Designing a minibinder against Thiamine S protein

The target is Thiamine S protein, or possibly one domain of it, and the binder is a helical miniprotein of 91 residues.

Target sequence: MNVKLSGNLARFVNYKKELVLATAGLNTVHDALLKLVETYPALKDIVFDKAGRVKNGYLISLNGRRVDPNTHVEKIAESDCIDVFTAIAGG

Starting binder: MRELVKKFLDELREIIEEDSPDPEKKLEKVEEKFPDLVEKLAREVGAGKAAEALKFVFEFVKHIFKEVSPEIQRRIRRLLRRFLRKIRRNQ

The site spans target strands carrying Lys4, Leu59, Asp83 and Phe85, neighbouring loops, and the tail around Ile88. Nothing here is measured: every structure and every effect is a prediction. Each mutant is compared with its parent, the best design so far.

1. Q: Binder Leu9 rests against target Phe85, and binder Lys66 against target Ala87. Do L9I and K66R together make the binder stick better? A: No, predicted binding is worse. The mutant has no reliable placement on the target. Isoleucine branches nearer the backbone and may fit Phe85 less well, but either mutation could be responsible.

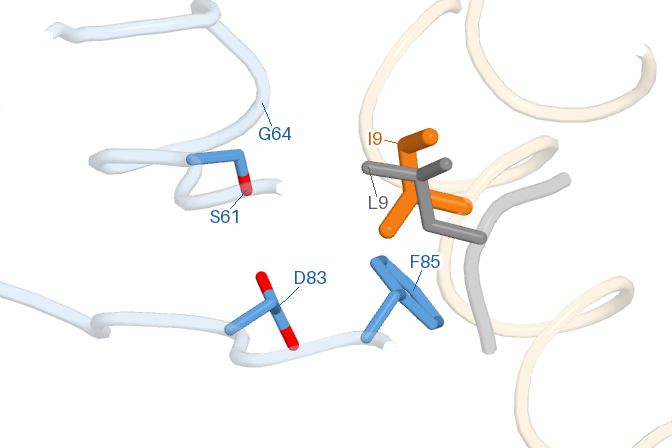
L9I near target Asp83 and Phe85, with the old side chain gray, the new one orange and target residues blue. Only one of the repeated predictions is pictured each time, with dashes for its possible hydrogen bonds; some don't hold up in repeat predictions, and the text doesn't count them.

2. Q: Binder Lys6 touches target Asn63, while binder Phe60 lies on target Leu59, Ser61 and Phe85. Do K6Q and F60I reduce binding? A: No, they are predicted to increase it, and this mutant becomes the parent. Gln6 hydrogen-bonds to target Asp83, and Ile60 keeps the Leu59 and Phe85 contacts. Binder Arg2 also loses its proximity to the like-charged target Arg65. Any of these may help.

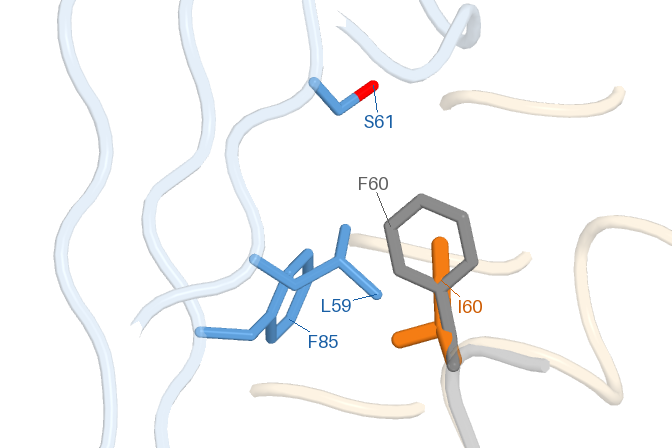
F60I beside target Leu59, Ser61 and Phe85.

3. Q: Binder Ile60 covers target Leu59 and Phe85, and binder Glu67 grazes the target's tail. What is the expected outcome of I60R with E67Y? A: Probably much diminished binding. No convincing complex emerges. Putting a charge on a hydrophobic patch is usually costly, so Arg60 is the likelier cause, though it is not tested alone.

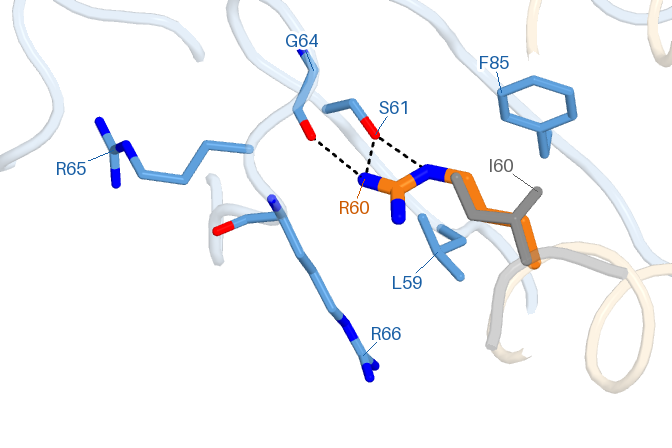
I60R with target Leu59, Arg65, Arg66 and Phe85.

4. Q: Binder Asp10 forms a salt bridge with target Lys4 and sits near the like-charged target Asp83. Claim: the D10E mutant binds better than the parent. Agree or disagree? A: Disagree; it is predicted to bind worse. Its position on the target is uncertain. The charge is unchanged, so the extra length may suit the spacing between Lys4 and Asp83 poorly.

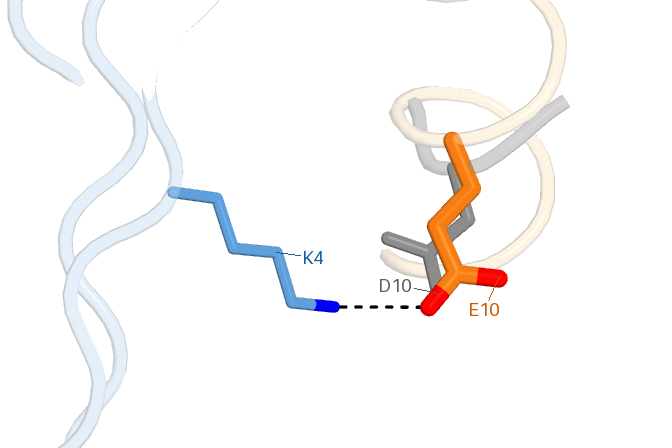
D10E beside target Lys4.

5. Q: Binder Val5 only brushes target Gly64. If we make V5H, do we lose affinity? A: Yes, predicted affinity falls. The mutant finds no dependable docking position. So light a contact hardly explains the loss, though a larger, more polar ring might crowd the target loop.

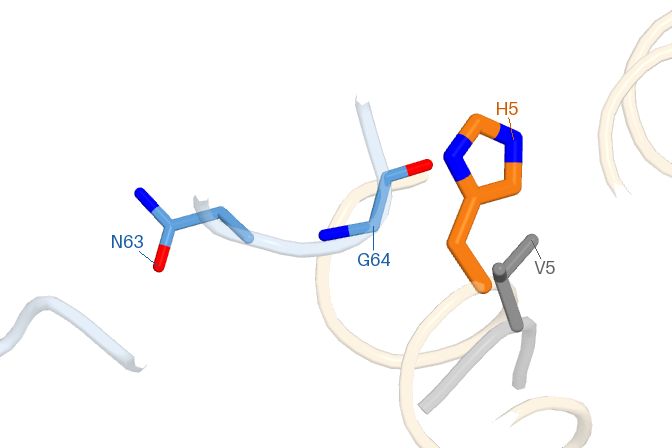
V5H near target Asn63 and Gly64.

6. Q: Binder Phe65 lies against target Ile88. Does the F65K mutant bind more or less avidly than the parent? A: Far less avidly, by prediction. The complex is no longer well defined. This single mutation swaps an aromatic ring for a flexible, charged chain, which probably makes a poor partner for Ile88 and may also loosen the binder's own packing.

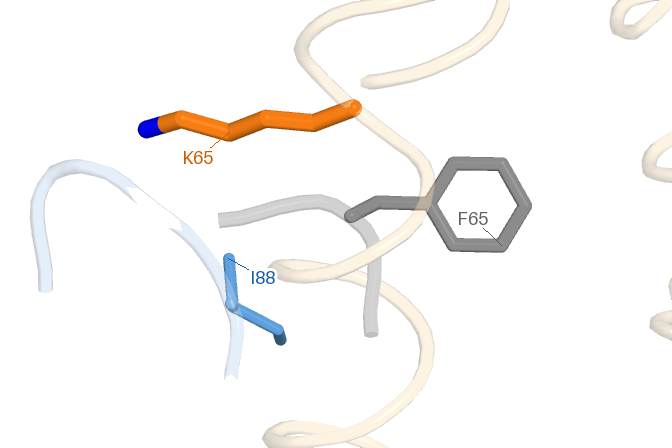
F65K beside target Ile88.

7. Q: Binder Arg13 forms a salt bridge with target Asp83 and touches Lys4, Ser6 and Phe85; binder Glu59 has no lasting contact. Do R13Y and E59V make the binder stick better? A: No, computed binding is far worse. No trustworthy arrangement is found. Tyrosine cannot make that salt bridge, which is a plausible cause, although E59V may contribute.

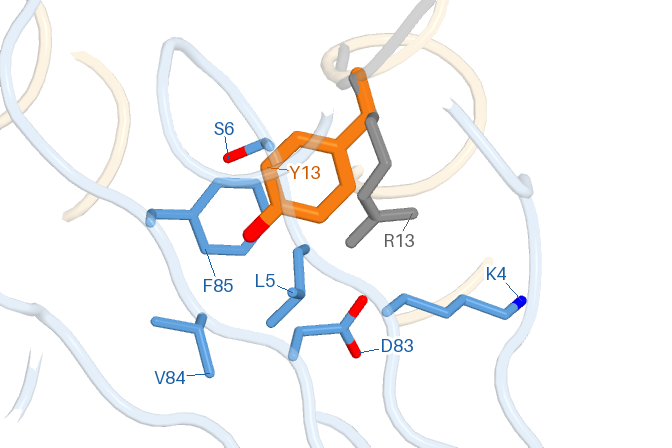
R13Y laid onto the parent's pose, near target Lys4, Ser6, Asp83 and Phe85.

8. Q: Binder Asp10 pairs with target Lys4, and binder His63 leans on target Leu59. Do D10E and H63N reduce binding? A: Yes, the predicted reduction is large. The binding geometry is unresolved. D10E alone costs less, so H63N appears to add harm, perhaps because a small polar amide covers Leu59 less well than a ring.

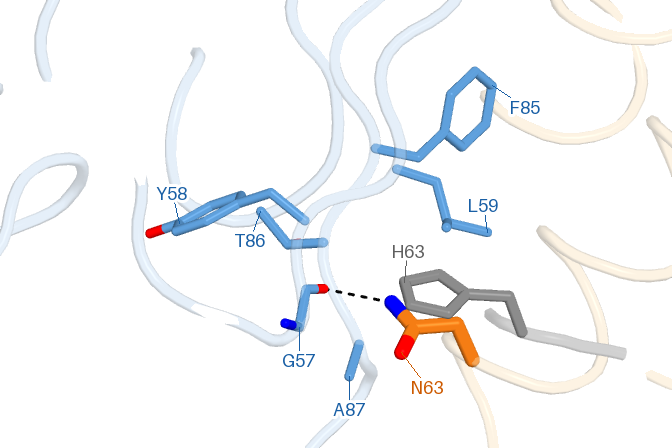
H63N among target Tyr58, Leu59 and Thr86.

9. Q: Take binder His63 again, in contact with target Leu59. What is the expected outcome of H63F? A: Probably improved binding, and this mutant is the new parent. Phe63 keeps Leu59 and also reaches target Tyr58 and Thr86. With only one mutation, the gain belongs to this position, where a larger, nonpolar ring likely covers the surface better.

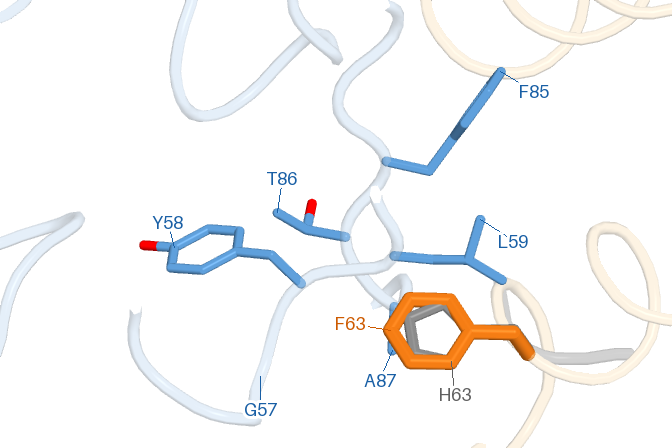
H63F among target Tyr58, Leu59 and Thr86.

10. Q: Binder Phe63 spans target Tyr58, Leu59 and Thr86, and binder Val68 meets target Ile88. Claim: F63V with V68M binds better than the parent. Agree or disagree? A: Disagree; it is predicted to bind far worse. The mutant cannot be placed with confidence. Valine is nonpolar but probably too short to replace the ring, although V68M may share the blame.

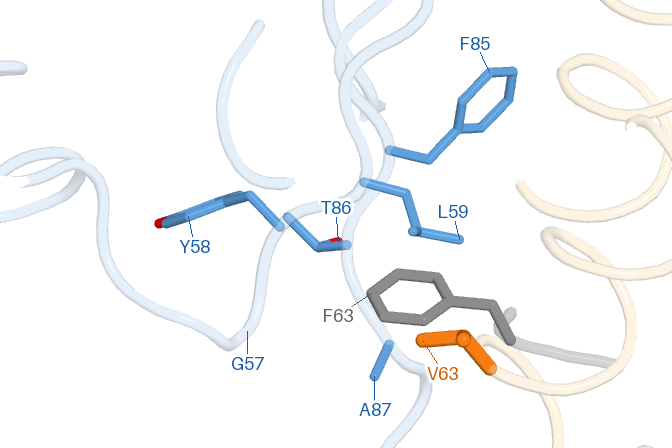
F63V among target Tyr58, Leu59 and Thr86.

11. Q: Binder Ile16 skims target Ile88. Binder Ile64 contacts target Phe85 and Ile88, with a backbone-to-backbone hydrogen bond to the latter. If we make I16A and I64V, do we lose affinity? A: No, we gain predicted affinity, and both mutations are kept. Val64 preserves those contacts, and Ala16 now sits against Ile88. Binder Arg2 gains a hydrogen bond to target Ser79 and a salt bridge with Asp80, while binder Val5 and Pro23 lose their contacts. The smaller side chains may let the binder settle differently.

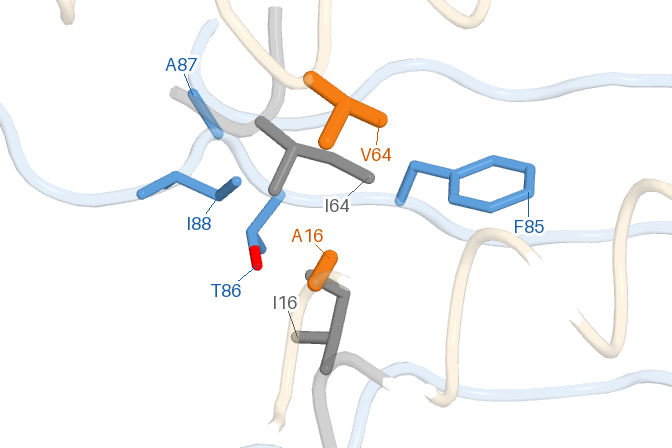
I64V and I16A near target Phe85 and Ile88.

12. Q: Binder Arg2 engages target Asn63, Ser79 and Asp80. Binder Leu9 touches target Phe85, Asp10 pairs with target Lys4, and Glu67 meets target Ala87. Does the mutant with R2K, L9R, D10Y and E67V bind more or less avidly? A: Far less avidly, as modelled. No credible pose remains. Placing a charge against Phe85 and removing the partner of Lys4 could both hurt, but the mutations cannot be separated.

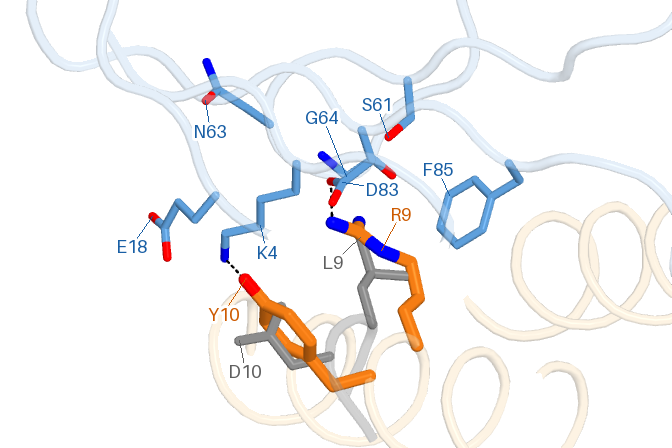
L9R and D10Y near target Lys4, Asp83 and Phe85.

13. Q: Binder Glu3 has no stable contact, and Glu17 touches target Ser6 and hydrogen-bonds to the Gly7 backbone. Binder Phe56 lies on target Arg65, and Val68 grazes the tail. Do E3R, E17D, F56N and V68Q make the binder stick better? A: Yes, predicted binding improves, and all four are carried forward. Asp17 keeps the Gly7 bond and adds a salt bridge with target Lys17. Gln68 hydrogen-bonds to the backbone of target Ile88 and Ala89, and binder Glu67 to that of Gly90. Asn56 still touches Arg65, while Arg3 makes no lasting contact. The added polar pairing may help, but no mutation can take sole credit.

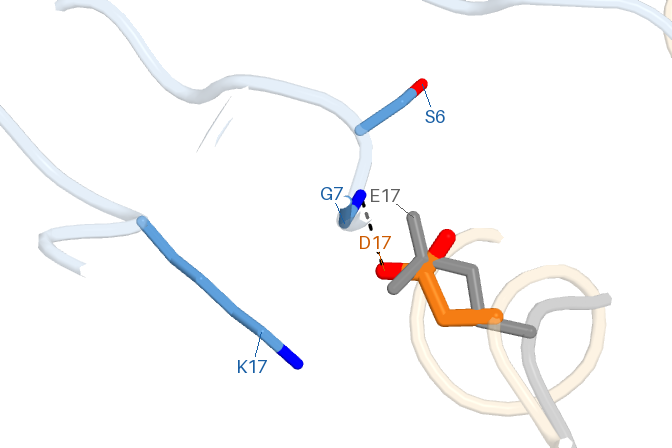
E17D near target Ser6, Gly7 and Lys17.

14. Q: Binder Glu67 touches target Ala87 and hydrogen-bonds to the Gly90 backbone. Does E67Q reduce binding? A: No, predicted binding holds, and the parent stays. Gln67 makes the same contacts, suggesting that the negative charge is dispensable here.

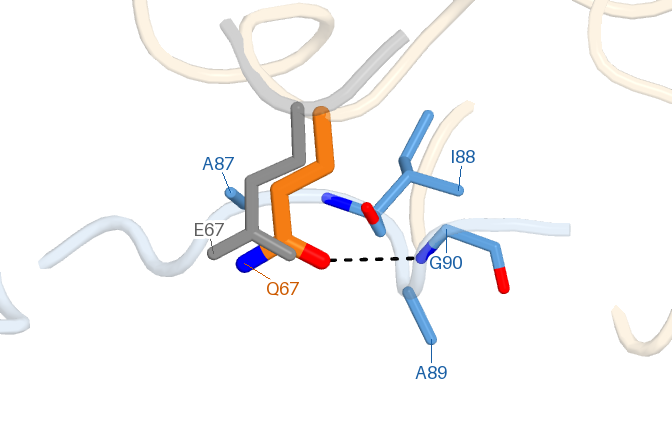
E67Q beside target Ala87 and Gly90.

15. Q: Binder Lys66 rests on target Ala87, and binder Gln68 bonds to the tail's backbone. What is the expected outcome of K66H with Q68I? A: Probably unchanged binding, so the parent is retained. His66 only just reaches Ala87, Ile68 trades hydrogen bonds for contact with target Ile88, and binder Glu67 loses its Gly90 bond. Either the new packing compensates or those bonds contribute little.

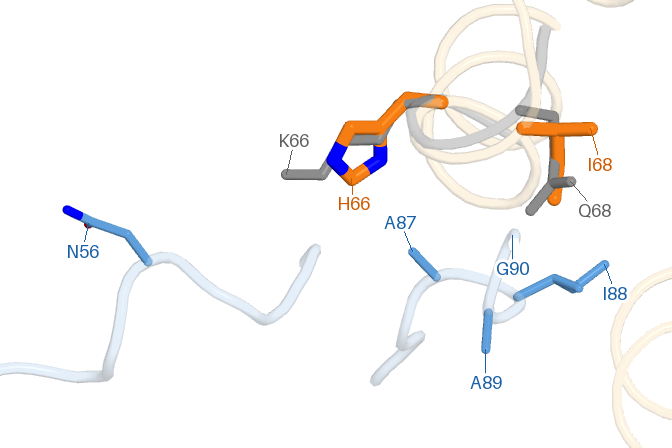
Q68I and K66H along target Ala87, Ile88, Ala89 and Gly90.

16. Q: Binder Glu18 and Ile72 make no persistent contact with the target. Claim: E18D with I72T binds better than the parent. Agree or disagree? A: Disagree; predicted binding is about equal, and neither mutation is kept. The new residues also stay off the target, which likely explains the indifference.

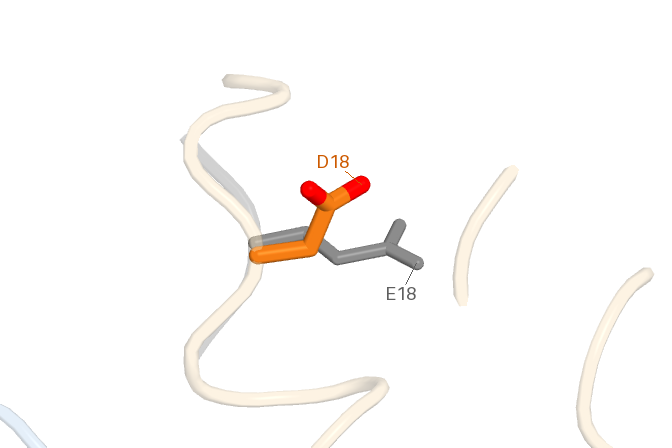
E18D, with no target residue close enough to be drawn.

17. Q: Binder Asp17 engages target Gly7 and Lys17, and Asn56 touches target Arg65. Binder Ile60 covers target Leu59 and Phe85, and Val64 meets Phe85 and Ile88. If we make D17E, N56F, I60F and V64I, restoring the starting residues, do we lose affinity? A: Yes, predicted affinity falls sharply, and the parent stands. These positions keep their contacts, with Glu17 adding target Ser6 and Phe60 adding Ser61 and Gly64. Yet binder Arg2 loses its bonds to target Ser79 and Asp80. The bulkier residues together may shift the binder away from its better fit.

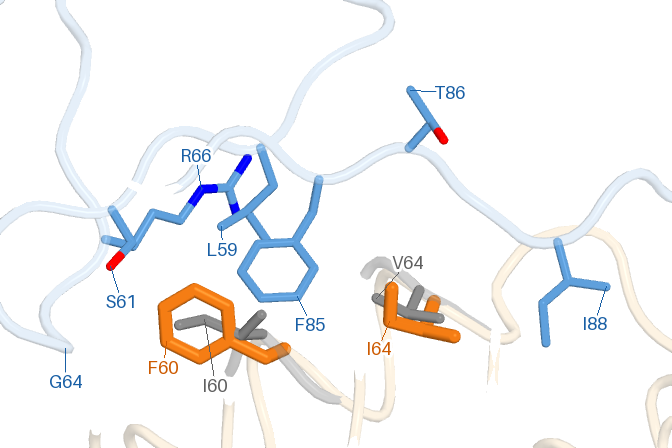
I60F and V64I near target Leu59, Ser61, Phe85 and Ile88.

The best design is mutant 13, carrying E3R, K6Q, I16A, E17D, F56N, F60I, H63F, I64V and V68Q. It is predicted to bind far better than the start, with a confidently modelled interface.

Final binder: MRRLVQKFLDELREIADEDSPDPEKKLEKVEEKFPDLVEKLAREVGAGKAAEALKNVFEIVKFVFKEQSPEIQRRIRRLLRRFLRKIRRNQ

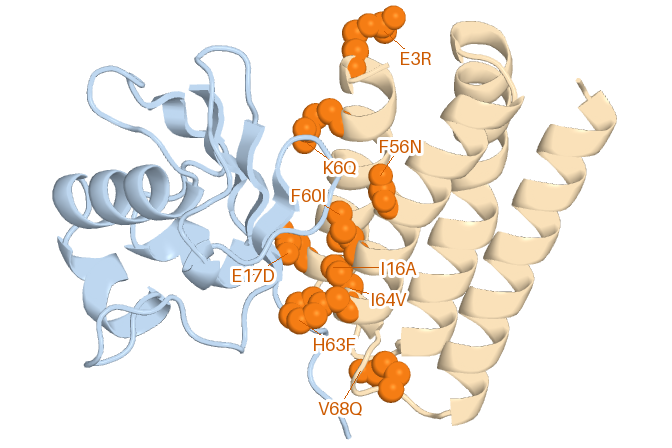
The final complex, with the target pale blue, the binder pale orange and side chains that differ from the start as orange spheres.

What does this target want? The predictions favor nonpolar cover from the binder's first and third helices over target Leu59, Phe85 and Ile88. The clearest evidence is for phenylalanine at binder positions 63 and 65. Around them sit Leu9, Leu12 and the compact Ala16, Ile60 and Val64, the last three supported only in combinations.

At the polar rim, the predictions favor the short binder Asp10 opposite target Lys4. The best design also pairs binder Arg13 and Gln6 with target Asp83, Arg2 with target Asp80, and Asp17 with target Lys17. Binder loop positions 66 to 68 tolerate some variety.

The predictions argue against charged side chains at binder positions 9, 60 and 65, small ones at 63, histidine at 5 and glutamate at 10. They also warn against adding bulk merely to touch more of the target.